Engineer: How does the starting nanobody sit on its target, a glycosyltransferase family 2 protein from a Candidatus Parcubacteria bacterium?

Target sequence: MQNFQQDLPKVSVIIPTYNRPALIQRAIKSVLNQTHQNFEIVIVDDSPNDETEKVVKSFNDQRIKYIKNKERKGLSAARNQGIKASDPQSKYIAFLDDDDEYLPILLEKAVKKWKKTVRLLWFVPMQK

Starting nanobody: QVQLVESGGGSVQAGGSLRLSCAASGSIDNIFLMGWYRQAPGKQRELVAAIIINGRANYADFVKGRFTISRDNAKNTVYLQMNSLKPEDTAVYYCKADDILSLLTDEDYYYWGQGTQVTVSS

Predicted structure:
């Protein structure tokens, strides 16, 4: 196996979203552009229609998981749902708001900081 | 509020097994992490094992494969299967549940059970 990204710890990035198809696109792109590439993206969508779903699915990236709720569950519950759906083999869990974005090296730096812990990672505040 | 009810403690001889249960009830939608801690007399409370709601488990080094933590999400219950018990495992075992707000704010949001006694005789 010659995939060097599999030697890096996997990060599950959880993005709750509600009716923000343009902003979720920017948030997703910011994760796809990370220097650290061993990740998954878990989208938890409380939106009342399928406009956001169409945007998310247009990325056509196998690392994106999409969950649509029939009714709005609220931000904390949606984040928890994202954790529940995340890959148990991921070493770290990170959060990104649908109206925010990561700087290109954020995951790389976060993984280096957290290498020395066996505990669940805290969400690192976004710096723009 | 979240209520945690532990069960399954008791006395066994060295080499024996016990299975602890912790059932969570109440406002549990935000609970992302549950685990077991223990406290022997005169010692500080220490982590034994913890499990995230996605199934990822973590263990203290002293467990060395003797204990297994598992979660039944439908019952909101976490189990600690304790095998090859040693007298050093004698302690009160506490269930802990962590609310996702502990990850999202500067404040800690967690709940403790009342504890269940485990006694291992030589």
């Amino acid at each position: 196996m010659q995939n060097f990204q599999q030697d890096l710890p996997k990060v599950s990035v959880i993005i709750p979203t509600y009716n923000r198809p343009a902003l979720i696109q920017r948030a997703i792109k910011s994760v796809l552009n990370q220097t650290h590439q061993n990740f998954e993206i878990v989208i938890v969508d409380d939106s009342p229609n399928d406009e956001t779903e169409k945007v998310v699915k247009s990325f056509n990236d196998q690392r994106i998981k999409y969950i649509k709720n029939k009714e709005r569950k609220g931000l904390s519950a949606a984040r928890n749902q994202g954790i529940k759906a995340s890959d148990p083999q991921s070493k770290y869990i990170a959060f990104l708001d649908d109206d925010d974005e990561y700087l290109p090296i954020l995951l790389e730096k976060a993984v280096k900081k957290w290498k020395k812990t066996v505990r669940l990672l805290w969400f690192v505040p976004m710096q723009k | 509020q979240v209520q945690l009810v532990e069960s399954g403690g008791g006395s066994v001889q060295a080499g024996g097994s016990l299975r602890l249960s912790c059932a969570a009830s109440g406002s549990i939608d935000n609970i992302f992490l549950m685990g077991w801690y223990r406290q022997a007399p005169g010692k500080q409370r220490e982590l034994v094992a913890a499990i995230i709601i996605n199934g990822r488990a973590n263990y203290a080094d002293f467990v060395k494969g003797r204990f297994t933590i598992s979660r039944d999400n439908a019952k909101n219950t976490v189990y600690l299967q304790m095998n090859s018990l040693k007298p050093e495992d004698t302690a009160v075992y506490y269930c802990k549940a962590d609310d996702i707000l502990s990850l999202l704010t500067d404040e800690d949001y967690y709940y403790w059970g009342q504890g269940t006694q485990v006694t291992v005789s030589s």

Analyst: Every structure and binding effect here is computed, not measured. Numbering is sequential along each chain, with no antibody scheme. The backbone of CDR1 hydrogen-bonds to target Asn80. CDR2 lies against target Ile83 and Lys84 and reaches the loop from Ser86 to Ser90, while CDR3 lays aliphatic side chains over target Arg79, Phe95, Leu120 and Trp122.

Engineer: The first trial is I100V/L101D, in CDR3. Ile100 rests on target Ser76, Arg79, Asn80, Ile83 and Phe95, and Leu101 only grazes Ser76. What happens?

Analyst: The pair is favored by the calculation and becomes the current lead. Val100 touches only Ser76, to which Asp101 now hydrogen-bonds. A polar partner may suit that hydroxyl better than leucine does, though neither swap is tested alone.

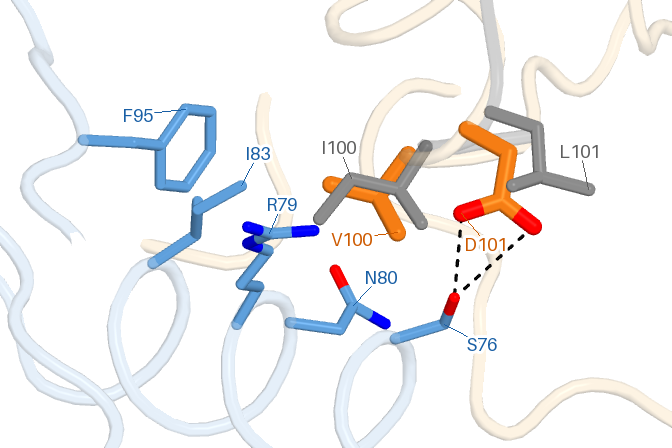
I100V/L101D near target Ser76, Arg79 and Phe95, with old side chains gray, new ones orange and target residues blue. Here and below, any dashes link polar atoms that lie close in one sampled model; the text goes by what most predictions agree on, which may be fewer bonds.

Engineer: What about D29F/L104G? Asp29 in CDR1 bonds through its backbone to target Asn80, and Leu104 in CDR3 leans on target Arg79 and Phe95.

Analyst: It is far less likely to bind, by the model, and has no reliable placement. Glycine removes a hydrophobic contact and may loosen the loop, but Phe29 could also be responsible.

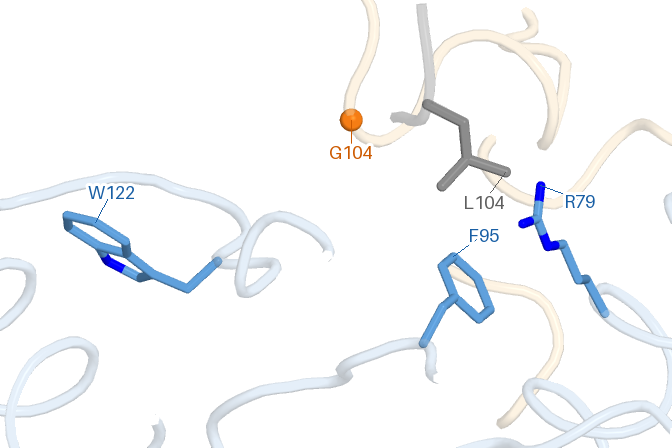
L104G beside target Arg79, Phe95 and Trp122.

Engineer: Then N30D/R56L. Asn30 in CDR1 touches target Ser76 and bonds to the Ala77 backbone. Arg56 in CDR2 lies on target Pro88 and bonds to the Ser90 backbone.

Analyst: The calculation strongly disfavors it, leaving the orientation uncertain. Neither new side chain can donate a hydrogen bond, which might matter at either site.

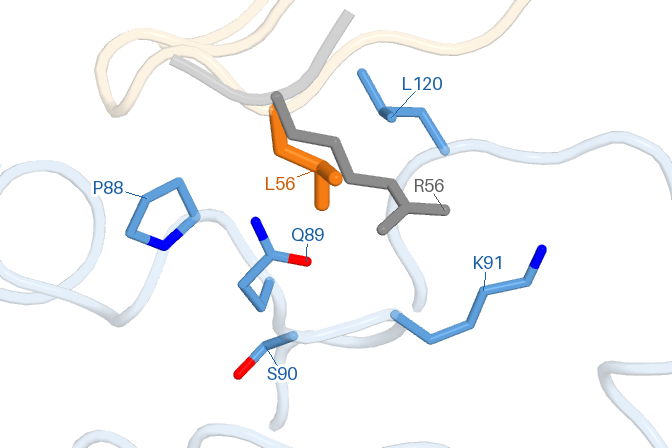
R56L with target Pro88, Ser90 and Lys91.

Engineer: And N54K/N58F in CDR2? Asn54 sits against target Lys84 and Pro88 and hydrogen-bonds to Ser86, while Asn58 has no lasting contact.

Analyst: By the model, binding is much less likely, and no clear arrangement emerges. A long, positive side chain beside target Lys84 is a plausible cause, though Phe58 may contribute.

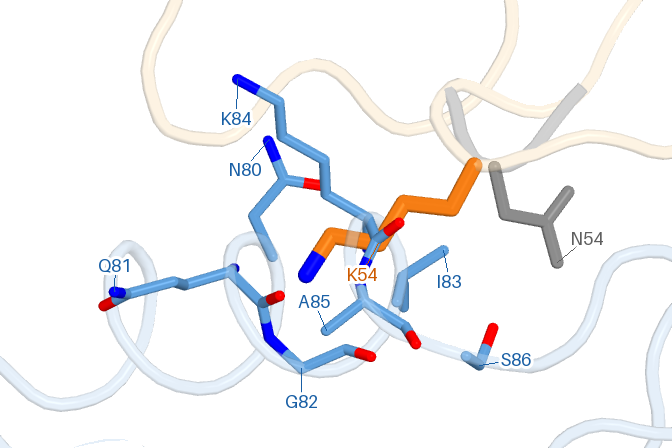
N54K laid onto the earlier design's pose, near target Ile83, Lys84 and Ser86.

Engineer: How does F32Y/I53Q fare? Phe32 in CDR1 touches target Ile83, and Ile53 in CDR2 covers Ile83 and Lys84.

Analyst: It is heavily disfavored by the calculation, with no dependable docking. Both swaps add polarity around the hydrophobic Ile83, and this trial cannot separate them.

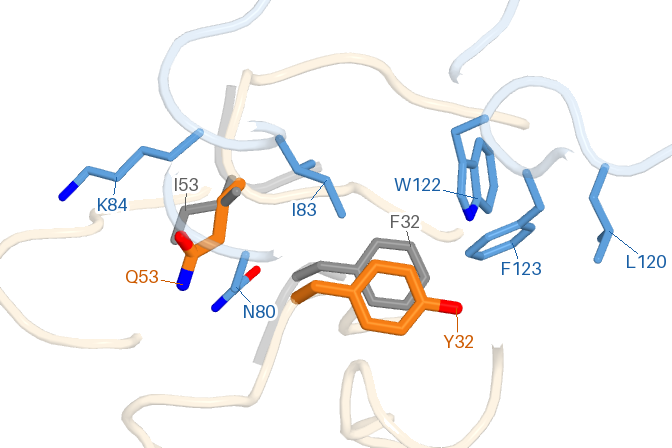
F32Y/I53Q around target Ile83, Lys84 and Trp122.

Engineer: What if N30D/L104G are combined? That changes the binder's contacts with target Ser76 and Ala77, and with Arg79 and Phe95.

Analyst: The model makes this far less likely to bind and cannot place it with confidence. Each swap has now fared poorly with different partners, so both are suspect, but neither is isolated.

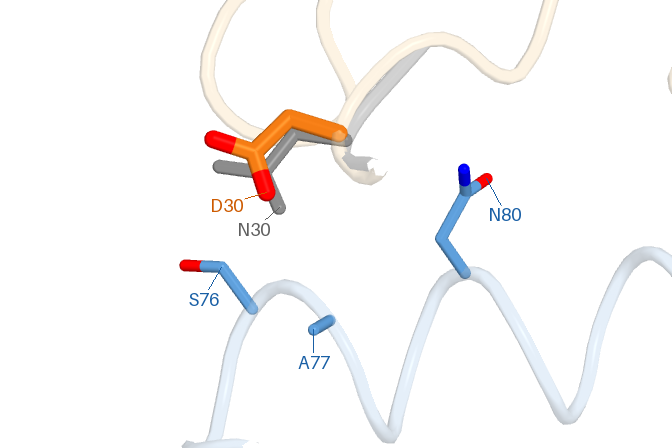
N30D laid onto the earlier design's pose, beside target Ser76, Ala77 and Asn80.

Engineer: Take N54Y alone, replacing the asparagine that meets target Lys84, Ser86 and Pro88.

Analyst: The calculation disfavors it sharply, and the binding geometry becomes uncertain. Here one swap is enough. The ring is probably too bulky to reproduce the short amide's bond to Ser86.

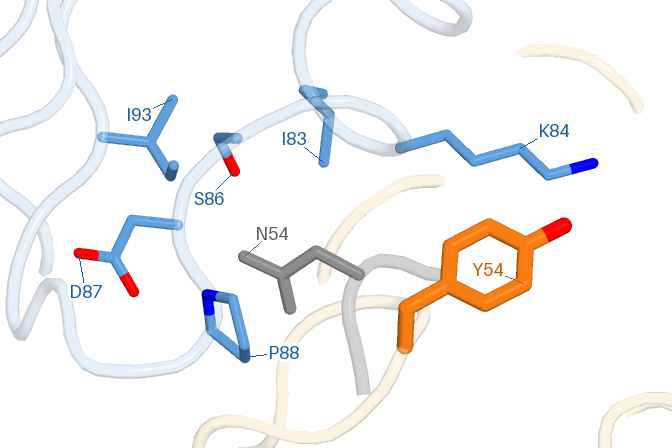
N54Y among target Lys84, Ser86 and Pro88.

Engineer: Next is R56M/L104M. Arg56 meets target Pro88 and Ser90, and Leu104 meets target Arg79 and Phe95.

Analyst: It is about as likely to bind, by the model, so the current lead stays. Met104 keeps leucine's partners. Met56 still touches Pro88 but loses the Ser90 bond, and binder Asn54 slips off Pro88. The Ser90 bond therefore looks dispensable, at least in this pairing.

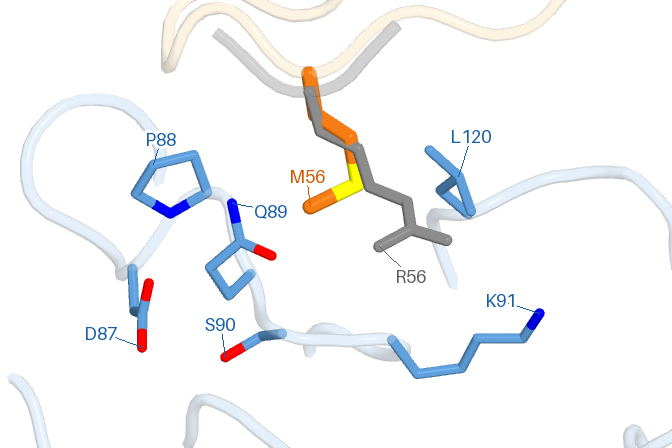
R56M near target Pro88, Gln89 and Ser90.

Engineer: What about N54L, again at the residue bonded to target Ser86?

Analyst: Binding becomes far less likely, by the model, with no settled position. Leucine is close to asparagine in size but has no polar group, which suggests that hydrogen bonding matters here as well as fit.

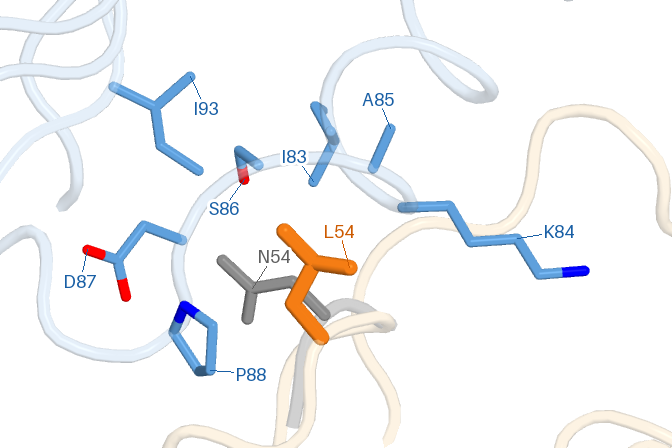
N54L laid onto the earlier design's pose, by target Lys84, Ser86 and Pro88.

Engineer: And L104V, shortening the side chain that lies on target Arg79 and Phe95?

Analyst: The calculation favors it, and it joins the current lead. Val104 keeps both partners, binder Val100 gains target Asn80, and binder Arg56 leaves Pro88. A compact hydrophobic group may let CDR3 settle better while supplying the contact that glycine cannot.

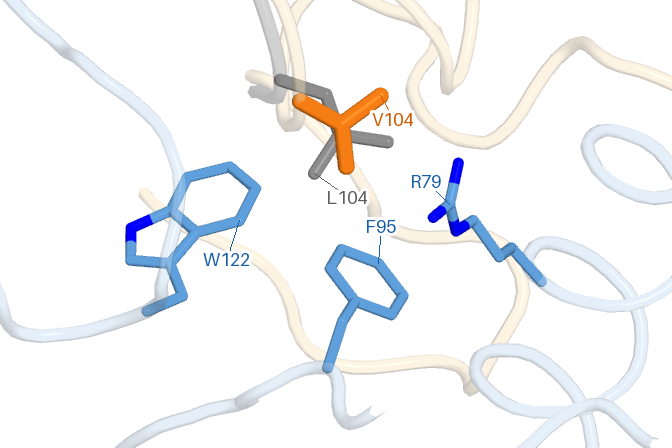
L104V facing target Arg79, Phe95 and Trp122.

Engineer: Now D29H/N54D. Asp29 has its backbone bond to target Asn80, and Asn54 meets target Lys84, Ser86 and Pro88.

Analyst: This is strongly disfavored by the calculation, and its placement is unreliable. Aspartate keeps asparagine's shape but trades a hydrogen-bond donor for a charge. That would fit the sensitivity of position 54, although His29 clouds the inference.

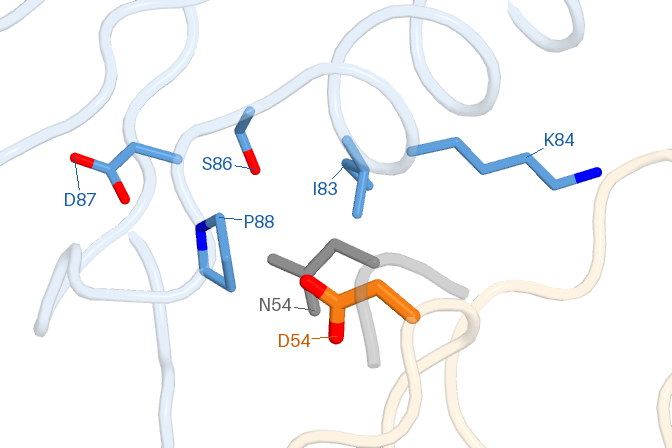
N54D beside target Lys84, Ser86 and Asp87.

Engineer: What of L103T/D108P in CDR3? In the current lead, Leu103 rests on target Phe95, and Asp108 has no persistent target contact.

Analyst: It is much less likely to bind, by the model, and no trustworthy complex forms. Threonine offers the aromatic ring less hydrophobic surface, and proline could distort the loop.

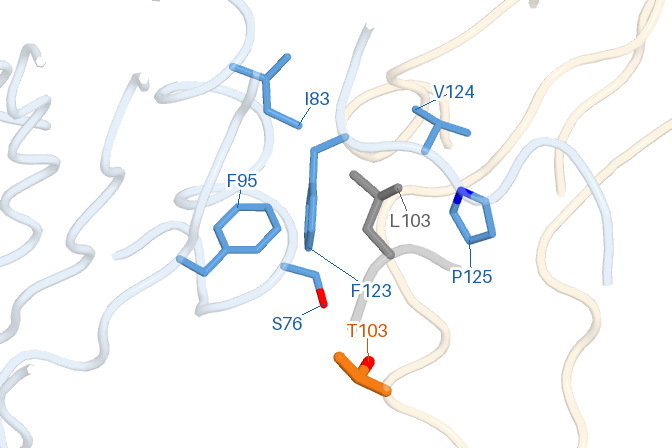
L103T laid onto the earlier design's pose, near target Ile83, Phe95 and Phe123.

Engineer: Consider N30D/L103M, where Asn30 meets target Ser76 and Ala77, and Leu103 meets target Phe95.

Analyst: The calculation disfavors it by a wide margin, again without a clear orientation. Every design carrying Asp30 has fared this way, so methionine itself is hard to judge.

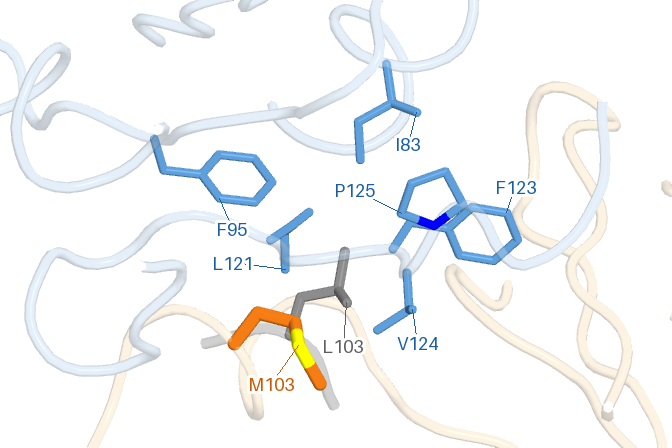
L103M with target Ile83, Phe95 and Phe123.

Engineer: And L103Q by itself, at that same contact with target Phe95?

Analyst: By the model, it is far less likely to bind. Gln103 touches target Phe123 instead of Phe95, and binder Asn54 loses Pro88. A polar amide seems a poor substitute for leucine against the Phe95 ring.

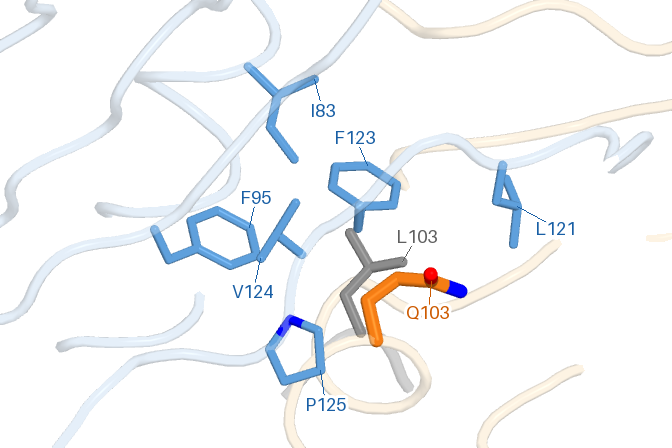
L103Q among target Phe95, Leu121 and Phe123.

Engineer: How about N30S/F32Y in CDR1? Asn30 touches target Ser76 and bonds to Ala77, while Phe32 lies on target Ile83.

Analyst: This pair is favored by the calculation, and both swaps enter the current lead. Ser30 keeps Ser76 without the Ala77 bond, and Tyr32 keeps Ile83. Binder Arg56 regains Pro88, and Val100 trades target Asn80 for Phe95. These shifts don't clearly explain the gain or credit either swap. Tyrosine is acceptable here, which points suspicion toward glutamine in F32Y/I53Q.

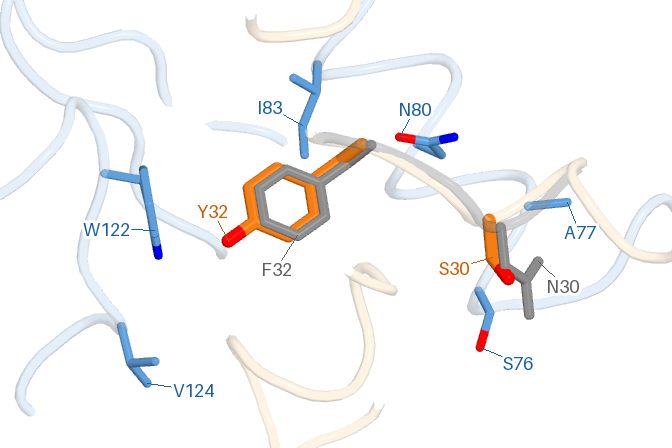
N30S/F32Y near target Ser76, Ala77 and Ile83.

Engineer: Then S30K/I31L. Ser30 touches target Ser76, and the Ile31 backbone bonds to target Asn80.

Analyst: It is heavily disfavored by the calculation. Yet Lys30 still touches Ser76 and Leu31 keeps the Asn80 bond, so the contacts leave the drop unexplained.

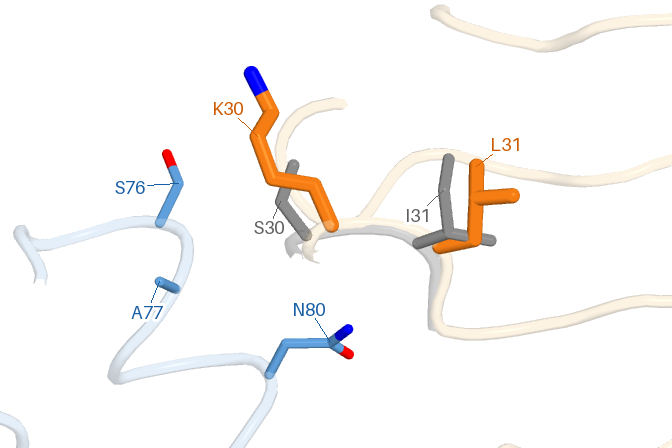
S30K/I31L alongside target Ser76, Ala77 and Asn80.

Engineer: Which design comes out best overall?

Analyst: The one carrying N30S/F32Y/I100V/L101D/L104V. It is far more likely to bind than the start, by the model, though its predicted interface is only moderately certain.

Final nanobody: QVQLVESGGGSVQAGGSLRLSCAASGSIDSIYLMGWYRQAPGKQRELVAAIIINGRANYADFVKGRFTISRDNAKNTVYLQMNSLKPEDTAVYYCKADDVDSLVTDEDYYYWGQGTQVTVSS

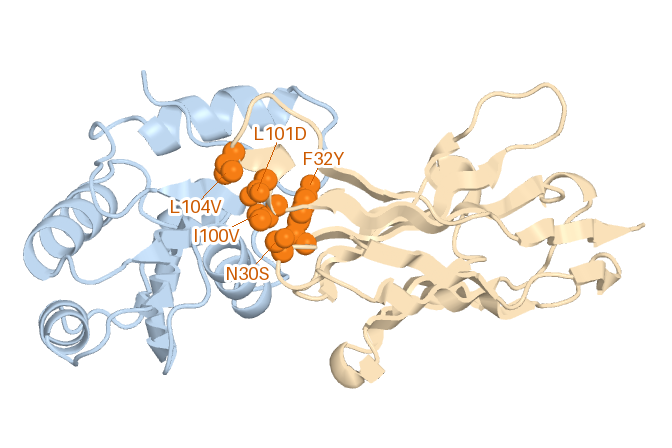
The whole final complex, with the target pale blue, the binder pale orange and side chains that differ from the start as orange spheres.

Engineer: So what does this target want from a binder?

Analyst: The predictions favor hydrophobic cover for target Phe95 and Ile83, with polar contacts around it. In the binder, Val100, Leu103 and Val104 cover Phe95, with Val104 also on target Arg79. The single swaps support leucine over glutamine at 103 and valine over leucine at 104. Aromatic Tyr32 and aliphatic Ile53 cover target Ile83.

Among the polar contacts, binder Asn54 has the strongest support: its small, neutral amide bonds to target Ser86, and every design replacing it is strongly disfavored. Binder Asp101 and Ser30 meet target Ser76, while the backbone at 29 and 31 holds target Asn80. Position 56 appears to tolerate methionine as well as arginine against target Pro88.

The predictions argue against bulky or nonpolar residues at 54 and polar ones at 103. With less certainty, since these swaps come only in pairs, they also argue against charge at 30, replacing Asp29, glutamine at 53 and glycine at 104.